Minibinder variants against a Laroyevirus KOW domain-containing protein

The binder covered a mostly helical surface of the target, a KOW domain-containing protein from Laroyevirus. On this surface a tyrosine, a methionine and a leucine lay among polar side chains, many of them basic.

Target sequence: MHQAAIRILTTALQAKFHHVTRAQENVTHAEAQASHRAAGEYTEKRLKMARELLEREQRTLAELEGSIRTLKAAEPVHAVHASYGPGQKVAIMGGPHKSDHGTIETIGDDGVLEVRLVAGSVVPVKPSSVRATN

Starting sequence of the 79-residue minibinder: SEALKKKVKAALKELLEKSDDPAMGQKLADMYWSRFEALEKKGEVTQDSVENIALEIGEEYYFESLDLFNAFDKHIVNN

The predicted pose of the binder on its target:
């Protein structure tokens, strides 16, 4: 769950870096124009618009960076992949069966594990959501 | 004036050639030209009115108008 969200936000962050870069260039151009005393209302409004855009984009970038940092800090430290085969004892680290224990019964063609819980039911679990318990 | 109209045409040509997003560049160029033609029909083409069109579009398409502003500054304001 957190890894998919981190991936989405990281993609958004890359786009926001581009937006900030373009906004910085815009401020630079508008300031250069103002320093030449090209004068008048247009130059001042253009510079004001450029600075407001840059400030907004920088704020959004900082918010995205903070959200990614928060999600990464919440990432489980036990998400370790091992070579799994039928018969491997595992603990489920996330999802609706979190904290359950079981044994891998089948590995699907899509890589999804079928884990037989101690209670006897067989549930689908991602390999990233289990930890070996032997 | 005809001199100013030539500058507007040059600015819009550069917008279309250098736009980071060609589809948006075309949209902004069409919007600008339409408003310029309306001013021309009323005989209200001045440096101020031409500059005001760019500001109006910028207020509506803030980030997307960066390429328009760059072309406008070069050909109309600084030329």
């Amino acid at each position: 769950m957190h890894q998919a969200a981190i991936r989405i936000l990281t993609t958004a962050l890359q786009a926001k870096f581009h937006h900030v870069t373009r906004a910085q260039e815009n401020v630079t151009h508008a300031e250069a124009q103002a320093s030449h005393r090209a004068a008048g209302e247009y130059t001042e409004k253009r510079l004001k618009m450029a600075r407001e855009l840059l400030e907004r984009e920088q704020r959004t970038l900082a918010e995205l960076e903070g959200s990614i940092r928060t999600l990464k800090a919440a990432e489980p430290v036990h998400a370790v992949h091992a070579s799994y085969g039928p018969g491997q004892k595992v603990a489920i680290m996330g999802g609706p069966h979190k904290s359950d224990h079981g044994t891998i019964e089948t590995i699907g063609d899509d890589g999804v594990l079928e884990v037989r819980l101690v209670a006897g039911s067989v549930v689908p679990v991602k390999p990233s959501s289990v930890r070996a318990t032997n | 004036s005809e001199a100013l109209k030539k500058k507007v045409k040059a600015a819009l040509k550069e917008l279309l050639e250098k736009s980071d997003d060609p589809a948006m560049g075309q949209k902004l160029a069409d919007m600008y030209w339409s408003r310029f033609e309306a001013l021309e029909k009323k005989g209200e083409v001045t440096q101020d009115s031409v500059e005001n069109i760019a500001l109006e579009i910028g207020e509506e398409y803030y980030f997307e108008s960066l390429d328009l502003f760059n072309a406008f500054d070069k050909h109309i304001v600084n030329n």

All structures and binding changes described here were computed predictions, not laboratory measurements. Each mutant was built from, and compared with, the parent sequence, meaning the best design up to that point. Mutated residues always belonged to the binder, and the partners they touched to the target.

1. The first mutant had valine in place of both Gly58 and Tyr62. Gly58, in helix 3, had grazed target Met49, while Tyr62, in a loop, had lain against Met49, Leu53 and Arg56 and hydrogen-bonded to Glu52. Predicted affinity decreased sharply relative to the parent sequence. The binder could not be placed reliably, so contacts offered no explanation, and neither mutation could be singled out.

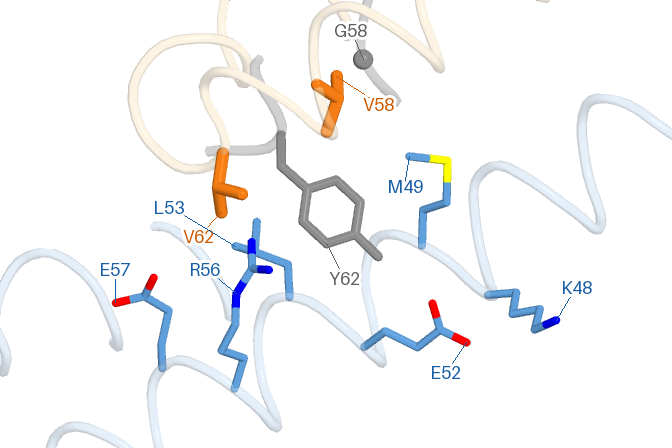
Valine in place of Gly58 and Tyr62 near target Met49, Glu52, Leu53 and Arg56, with old side chains gray, new ones orange and target residues blue. Each close-up shows one of several predicted models, with close polar atoms joined by dashes; the text counts only contacts that most of the models share.

2. Helix 4 received phenylalanine in place of Leu66 and tryptophan in place of Phe69. Leu66 had touched target Arg22, Asn26 and Leu53, and Phe69 had touched Arg46 and Met49. In the modelled complex, this was an affinity-reducing change. No dependable arrangement emerged, leaving crowding by the larger side chains as only a possibility.

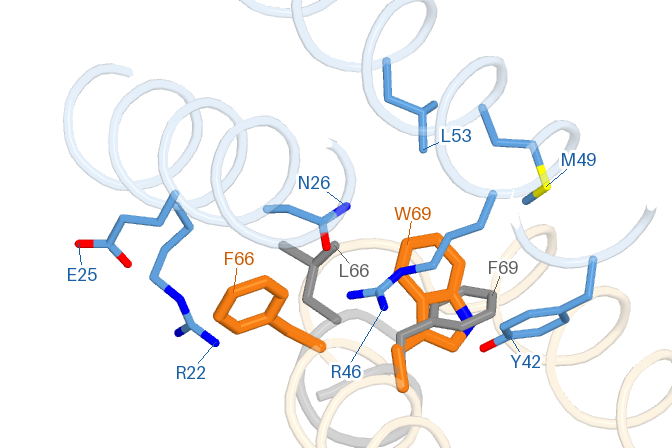
Phenylalanine in place of Leu66 and tryptophan in place of Phe69, near target Arg22, Asn26, Arg46 and Met49.

3. This mutant carried glutamate in place of Asp20 and valine in place of Phe72. From a loop, Asp20 had hydrogen-bonded to target His18 and formed a salt bridge with Arg22; Phe72, in helix 4, had rested against Tyr42. The mutant won on predicted binding by a wide margin and became the parent sequence. Glu20 kept both polar links and also lay against Arg22, while Val72 scarcely reached Tyr42. The longer acid may have fitted the arginine better, but neither mutation was tested alone.

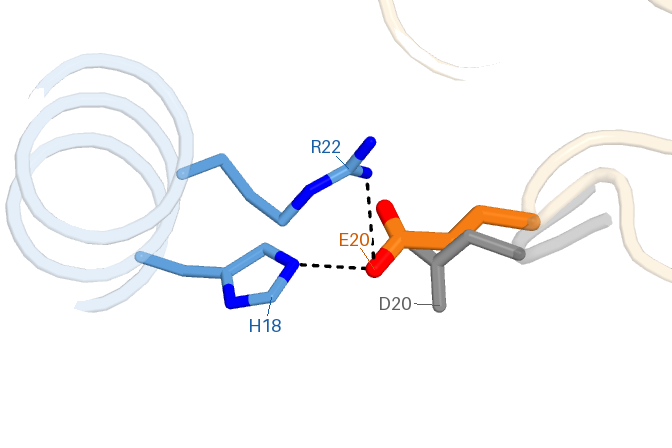
Glutamate in place of Asp20, with target His18 and Arg22.

4. Helix 3 took arginine in place of Glu51 and asparagine in place of Leu55. Both old residues had contacted target Tyr42, and Leu55 also Lys45. Computed affinity fell far below that of the parent sequence. The complex was too uncertain to interpret, although added positive charge and lost hydrophobic surface could each have been unfavorable here.

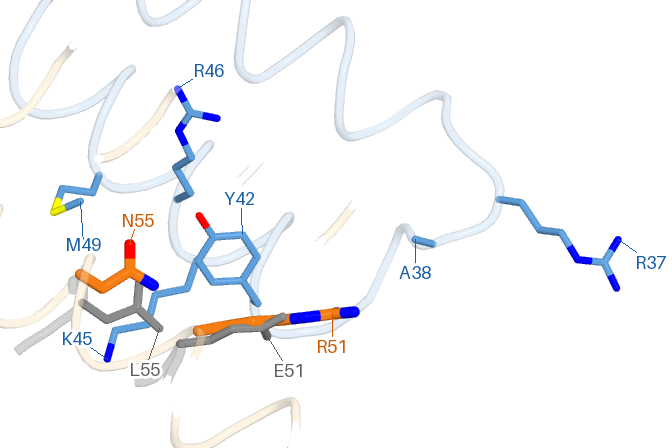
Arginine in place of Glu51 and asparagine in place of Leu55, near target Arg37, Tyr42 and Lys45.

5. The sole mutation was valine in place of Leu66, which had sat among target Arg22, Asn26 and Leu53. It was predicted to be strongly affinity-reducing. Val66 retained only Asn26. Elsewhere, binder Glu20 lost its His18 hydrogen bond and its close fit against Arg22, and binder Glu59 left Met49, although binder Asn78 gained a hydrogen bond to Gln33. Valine was probably too short to span the site.

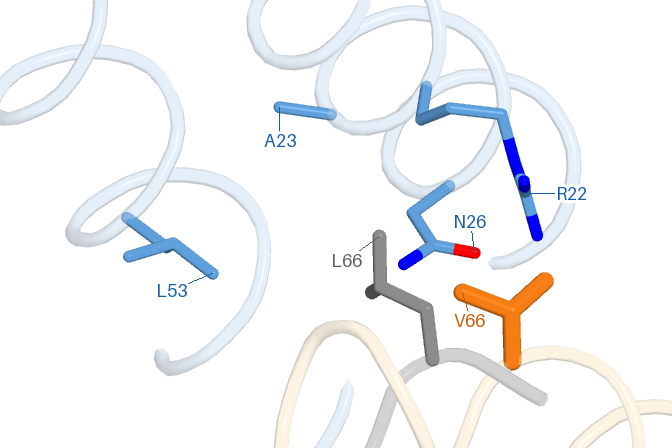
Valine in place of Leu66, with target Arg22, Asn26 and Leu53.

6. Next came methionine in place of Leu55, a neighbor of target Tyr42 and Lys45, and glutamate in place of Asp73. From helix 4, Asp73 had hydrogen-bonded to His29, Gln33 and Tyr42 and paired with Arg46. Against the parent sequence, the mutant lost heavily on predicted binding. Met55 added Arg46 and Met49, but Glu73 lost the His29 bond, and binder Glu20 and Glu59 shed the same contacts as in mutant 5. The longer acid may have suited this polar cluster poorly, though methionine could also have contributed.

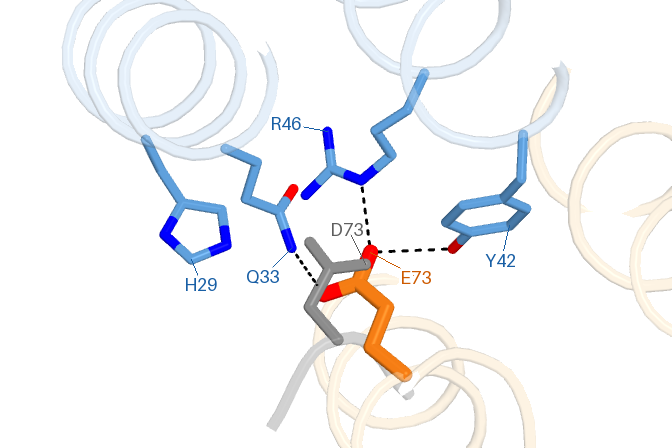
Glutamate in place of Asp73, with target His29, Gln33, Tyr42 and Arg46.

7. This mutant had methionine in place of Asp67, in helix 4, and phenylalanine in place of Asn78, in the terminal loop. Asp67 had formed a salt bridge with target Arg22, and Asn78 had just brushed Gln33. Modelled affinity decreased greatly. Met67 found no lasting partner. Phe78 met Gln33 and His36, and binder Phe63 reached Glu57, but binder Glu20 loosened from His18 and Arg22, and binder Tyr62 left Arg56. Losing the salt bridge plausibly outweighed the new packing.

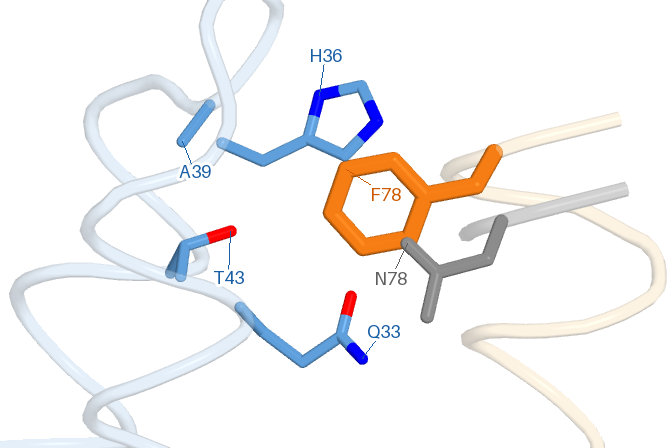
Phenylalanine in place of Asn78, with target Gln33 and His36.

8. Tryptophan went in place of both Leu66, beside target Arg22, Asn26 and Leu53, and Asp67, the charge partner of Arg22. The pair was affinity-reducing in the prediction. Trp66 exchanged Leu53 for His29, and Trp67 held no consistent contact. Binder Tyr62, Phe63 and Asn78 gained Ala50, Glu57 and Gln33 respectively, while binder Glu20 and Glu59 loosened as in mutant 5. The added bulk apparently did not repay the lost interactions.

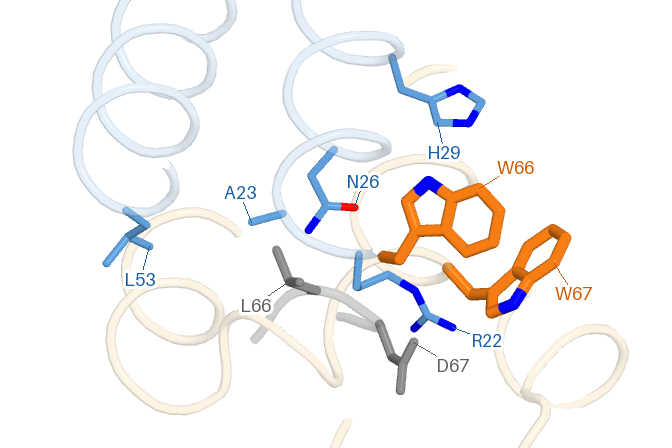
Tryptophan in place of Leu66 and Asp67, near target Arg22, Asn26, His29 and Leu53.

9. Helix 4 carried leucine in place of Phe63 and isoleucine in place of Val77. Phe63 had nestled against target His19, Arg22 and Leu53, and Val77 against Tyr42. On expected binding, the mutant lost to the parent sequence by a large margin. Leu63 traded Arg22 for Glu57, Ile77 stayed on Tyr42, and binder Asn78 gained a hydrogen bond to Gln33. Aromatic rings sit well against arginine, so removing the ring was the likelier cause.

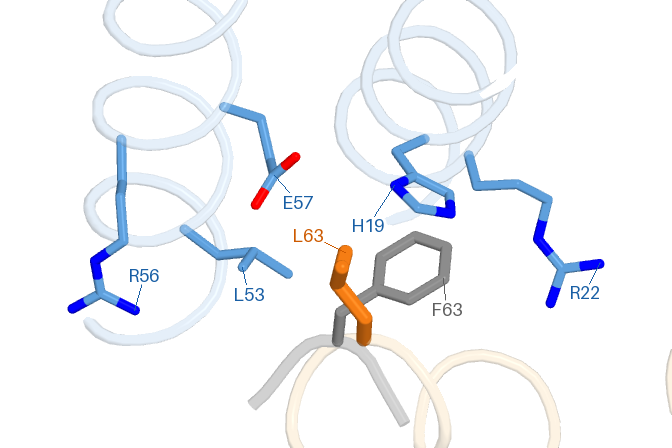
Leucine in place of Phe63, with target His19, Arg22, Leu53 and Glu57.

10. The mutations were glutamate in place of Leu55, which had touched target Tyr42 and Lys45, and methionine in place of Tyr62, then touching Met49 and Arg56. Predicted affinity increased, and both were carried forward. Glu55 kept the leucine's partners, while Met62 lay against Leu53 and Arg56. Either an acid near the lysine or a flexible hydrophobic chain near Leu53 could have helped; this mutant did not separate them.

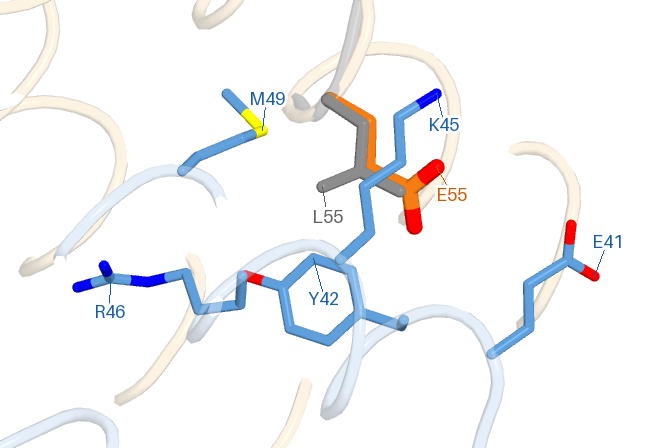
Glutamate in place of Leu55, with target Glu41, Tyr42 and Lys45.

11. Leucine went back in place of Glu55, which had rested on target Tyr42 and Lys45. The change was computed to be affinity-enhancing and gave the new parent sequence. The partners were unchanged, suggesting that leucine better suited the tyrosine ring and the lysine's hydrocarbon stem. As this design differed from mutant 3 only by Met62, the preceding gain could be traced to that methionine.

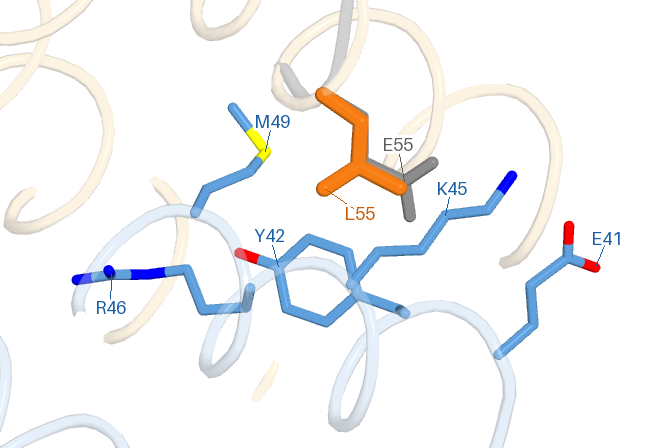
Leucine in place of Glu55, with target Glu41, Tyr42 and Lys45.

12. Helix 3 received methionine in place of Leu55 and tyrosine in place of Gly58. The leucine had contacted target Tyr42 and Lys45, and the glycine had hardly reached Met49. The mutant lost badly on modelled binding. Met55 added Arg46 and Met49, and Tyr58 met Met49 and Leu53 and hydrogen-bonded to the Met49 backbone, but binder Glu59 lost Met49. The extra contacts did not explain the decline, though crowding around Met49 was possible.

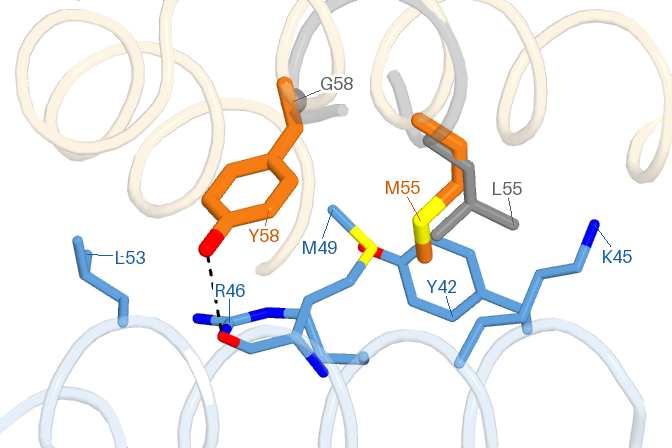
Methionine in place of Leu55 and tyrosine in place of Gly58, near target Tyr42, Met49 and Leu53.

13. This mutant had proline in place of Met62, which had touched target Leu53, and isoleucine in place of Val77, which had touched Tyr42. Predicted affinity roughly matched that of the parent sequence, which was retained. Pro62 contacted Arg56 instead, Ile77 kept Tyr42, and binder Phe69 also reached Tyr42. The apparent tolerance of Ile77 pointed further toward Leu63 as the difficulty in mutant 9.

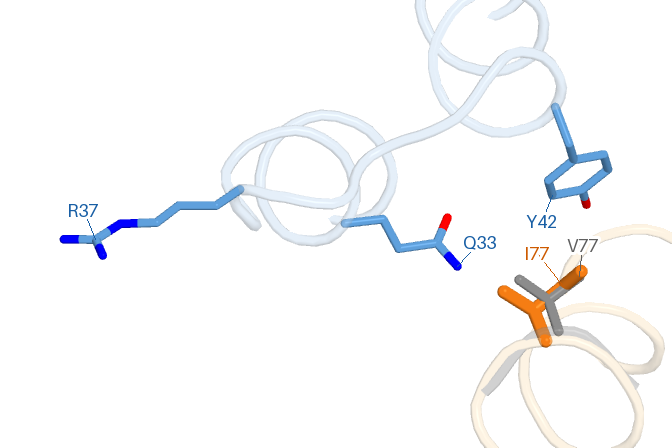
Isoleucine in place of Val77, with target Gln33, Arg37 and Tyr42.

14. Serine stood in place of Glu51, which had formed a salt bridge with target Arg37 and leaned on Tyr42. In the modelled complex the change was about affinity-neutral, and it was not kept. Ser51 retained Tyr42 without the bridge, and binder Leu55 gained Arg46. The bridge to this target loop probably contributed little, or the new contact offset its loss.

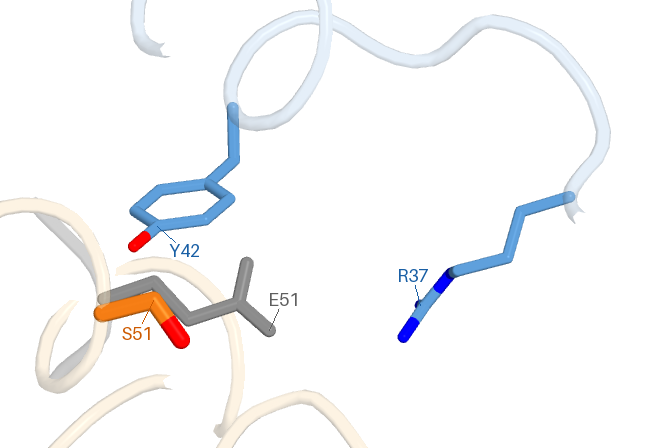
Serine in place of Glu51, with target Arg37 and Tyr42.

15. Valine in place of Gly58, at the edge of target Met49, was combined with tyrosine in place of Asp67, which had paired with Arg22. Against the parent sequence, this was a heavy loss on predicted binding. No trustworthy placement was found. Filling the space beside the glycine and removing the acid were both plausible causes.

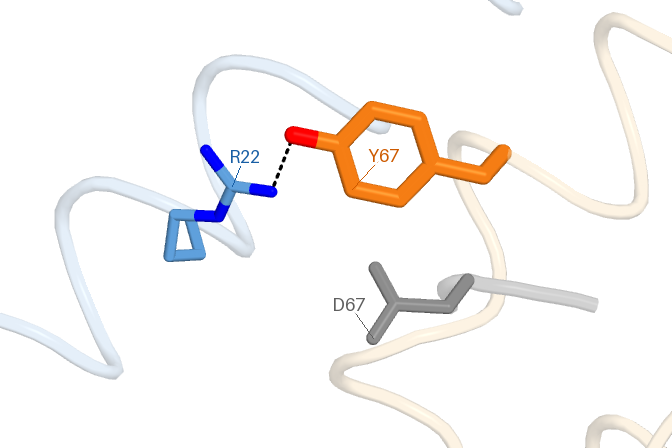
Tyrosine in place of Asp67, with target Arg22.

16. The binder took valine in place of Glu51 and serine in place of Val77. Both old residues had touched target Tyr42, and Glu51 had also bridged to Arg37. Expected affinity decreased relative to the parent sequence. The bridge disappeared, though both new residues reached Tyr42 and Ser77 hydrogen-bonded to Arg37 through backbone and side chain. Since mutant 14 had tolerated losing that bridge, reduced hydrophobic cover at position 77 was a reasonable suspect, without clearing Val51.

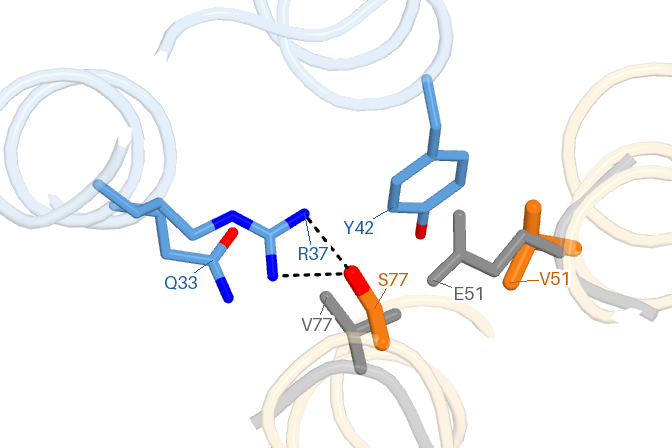
Valine in place of Glu51 and serine in place of Val77, near target Gln33, Arg37 and Tyr42.

17. Glutamate went in place of Asn78, which by then hydrogen-bonded to target Gln33. The mutation was essentially affinity-neutral in the prediction, and the parent sequence stood. Glu78 bonded to both His29 and Gln33. So near the chain end, the extra bond may have gained little in competition with water.

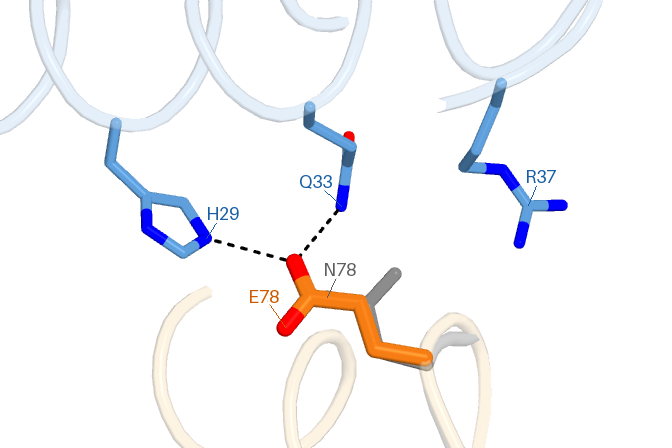
Glutamate in place of Asn78, with target His29, Gln33 and Arg37.

18. This mutant had leucine in place of Phe63 and methionine in place of Leu66. Both old residues had touched target Arg22 and Leu53, with Phe63 also on His19 and Leu66 on Asn26. It lost by a wide margin on computed binding. Leu63 gave up Arg22 and Met66 gave up Leu53, although binder Asp73 settled against Gln33. The original pair probably worked better because each spanned both Arg22 and Leu53.

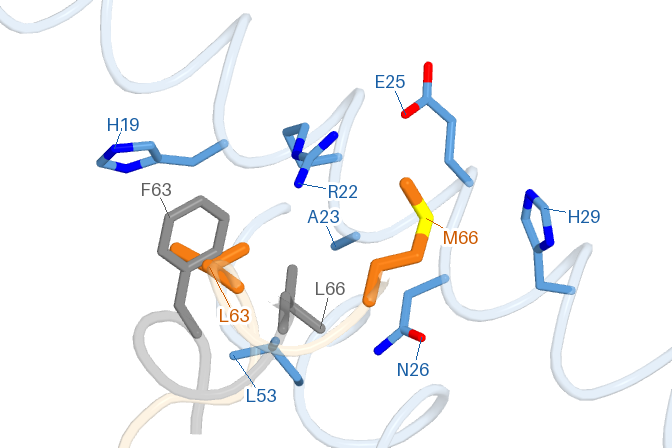
Leucine in place of Phe63 and methionine in place of Leu66, near target His19, Arg22, Asn26 and Leu53.

The best design was mutant 11, with glutamate in place of Asp20, methionine in place of Tyr62 and valine in place of Phe72. It ranked far above the start on predicted binding, and its interface was modelled with confidence.

Final sequence: SEALKKKVKAALKELLEKSEDPAMGQKLADMYWSRFEALEKKGEVTQDSVENIALEIGEEYMFESLDLFNAVDKHIVNN

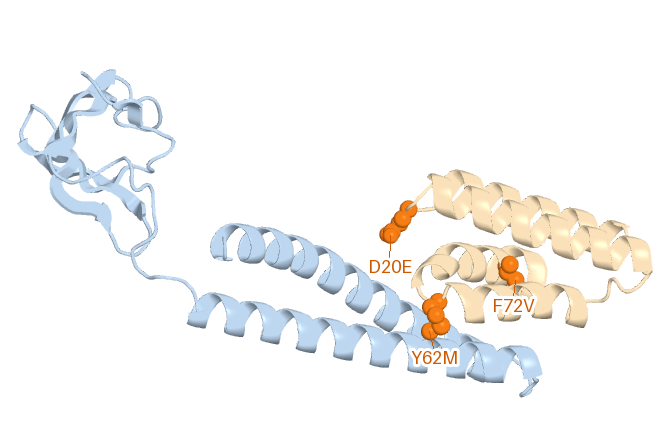
The whole final complex, with the target pale blue, the binder pale orange and side chains that differ from the start as orange spheres.

The predictions favored a binder that surrounded target Arg22 with the acids Glu20 and Asp67, an aromatic ring at 63 and leucine at 66. Evidence was most direct for Leu66, since the others changed only alongside a second mutation. Binder Phe63 and Leu66 also covered target Leu53, as did methionine at 62, which outranked tyrosine.

Further along, the predictions favored binder Leu55 and a small hydrophobic residue at 77 against target Tyr42, with binder Asp73 linking target His29, Gln33, Tyr42 and Arg46. Binder Glu59 and Phe69 covered target Met49. Positions 51 and 78 each accepted another polar residue, and 72 did not need a ring. The changes to avoid, judged mostly from paired mutations, were enlarging Gly58, removing the acid at 67 or the ring at 63, lengthening Asp73, and replacing Leu55 or Leu66, even when the replacement touched more of the target.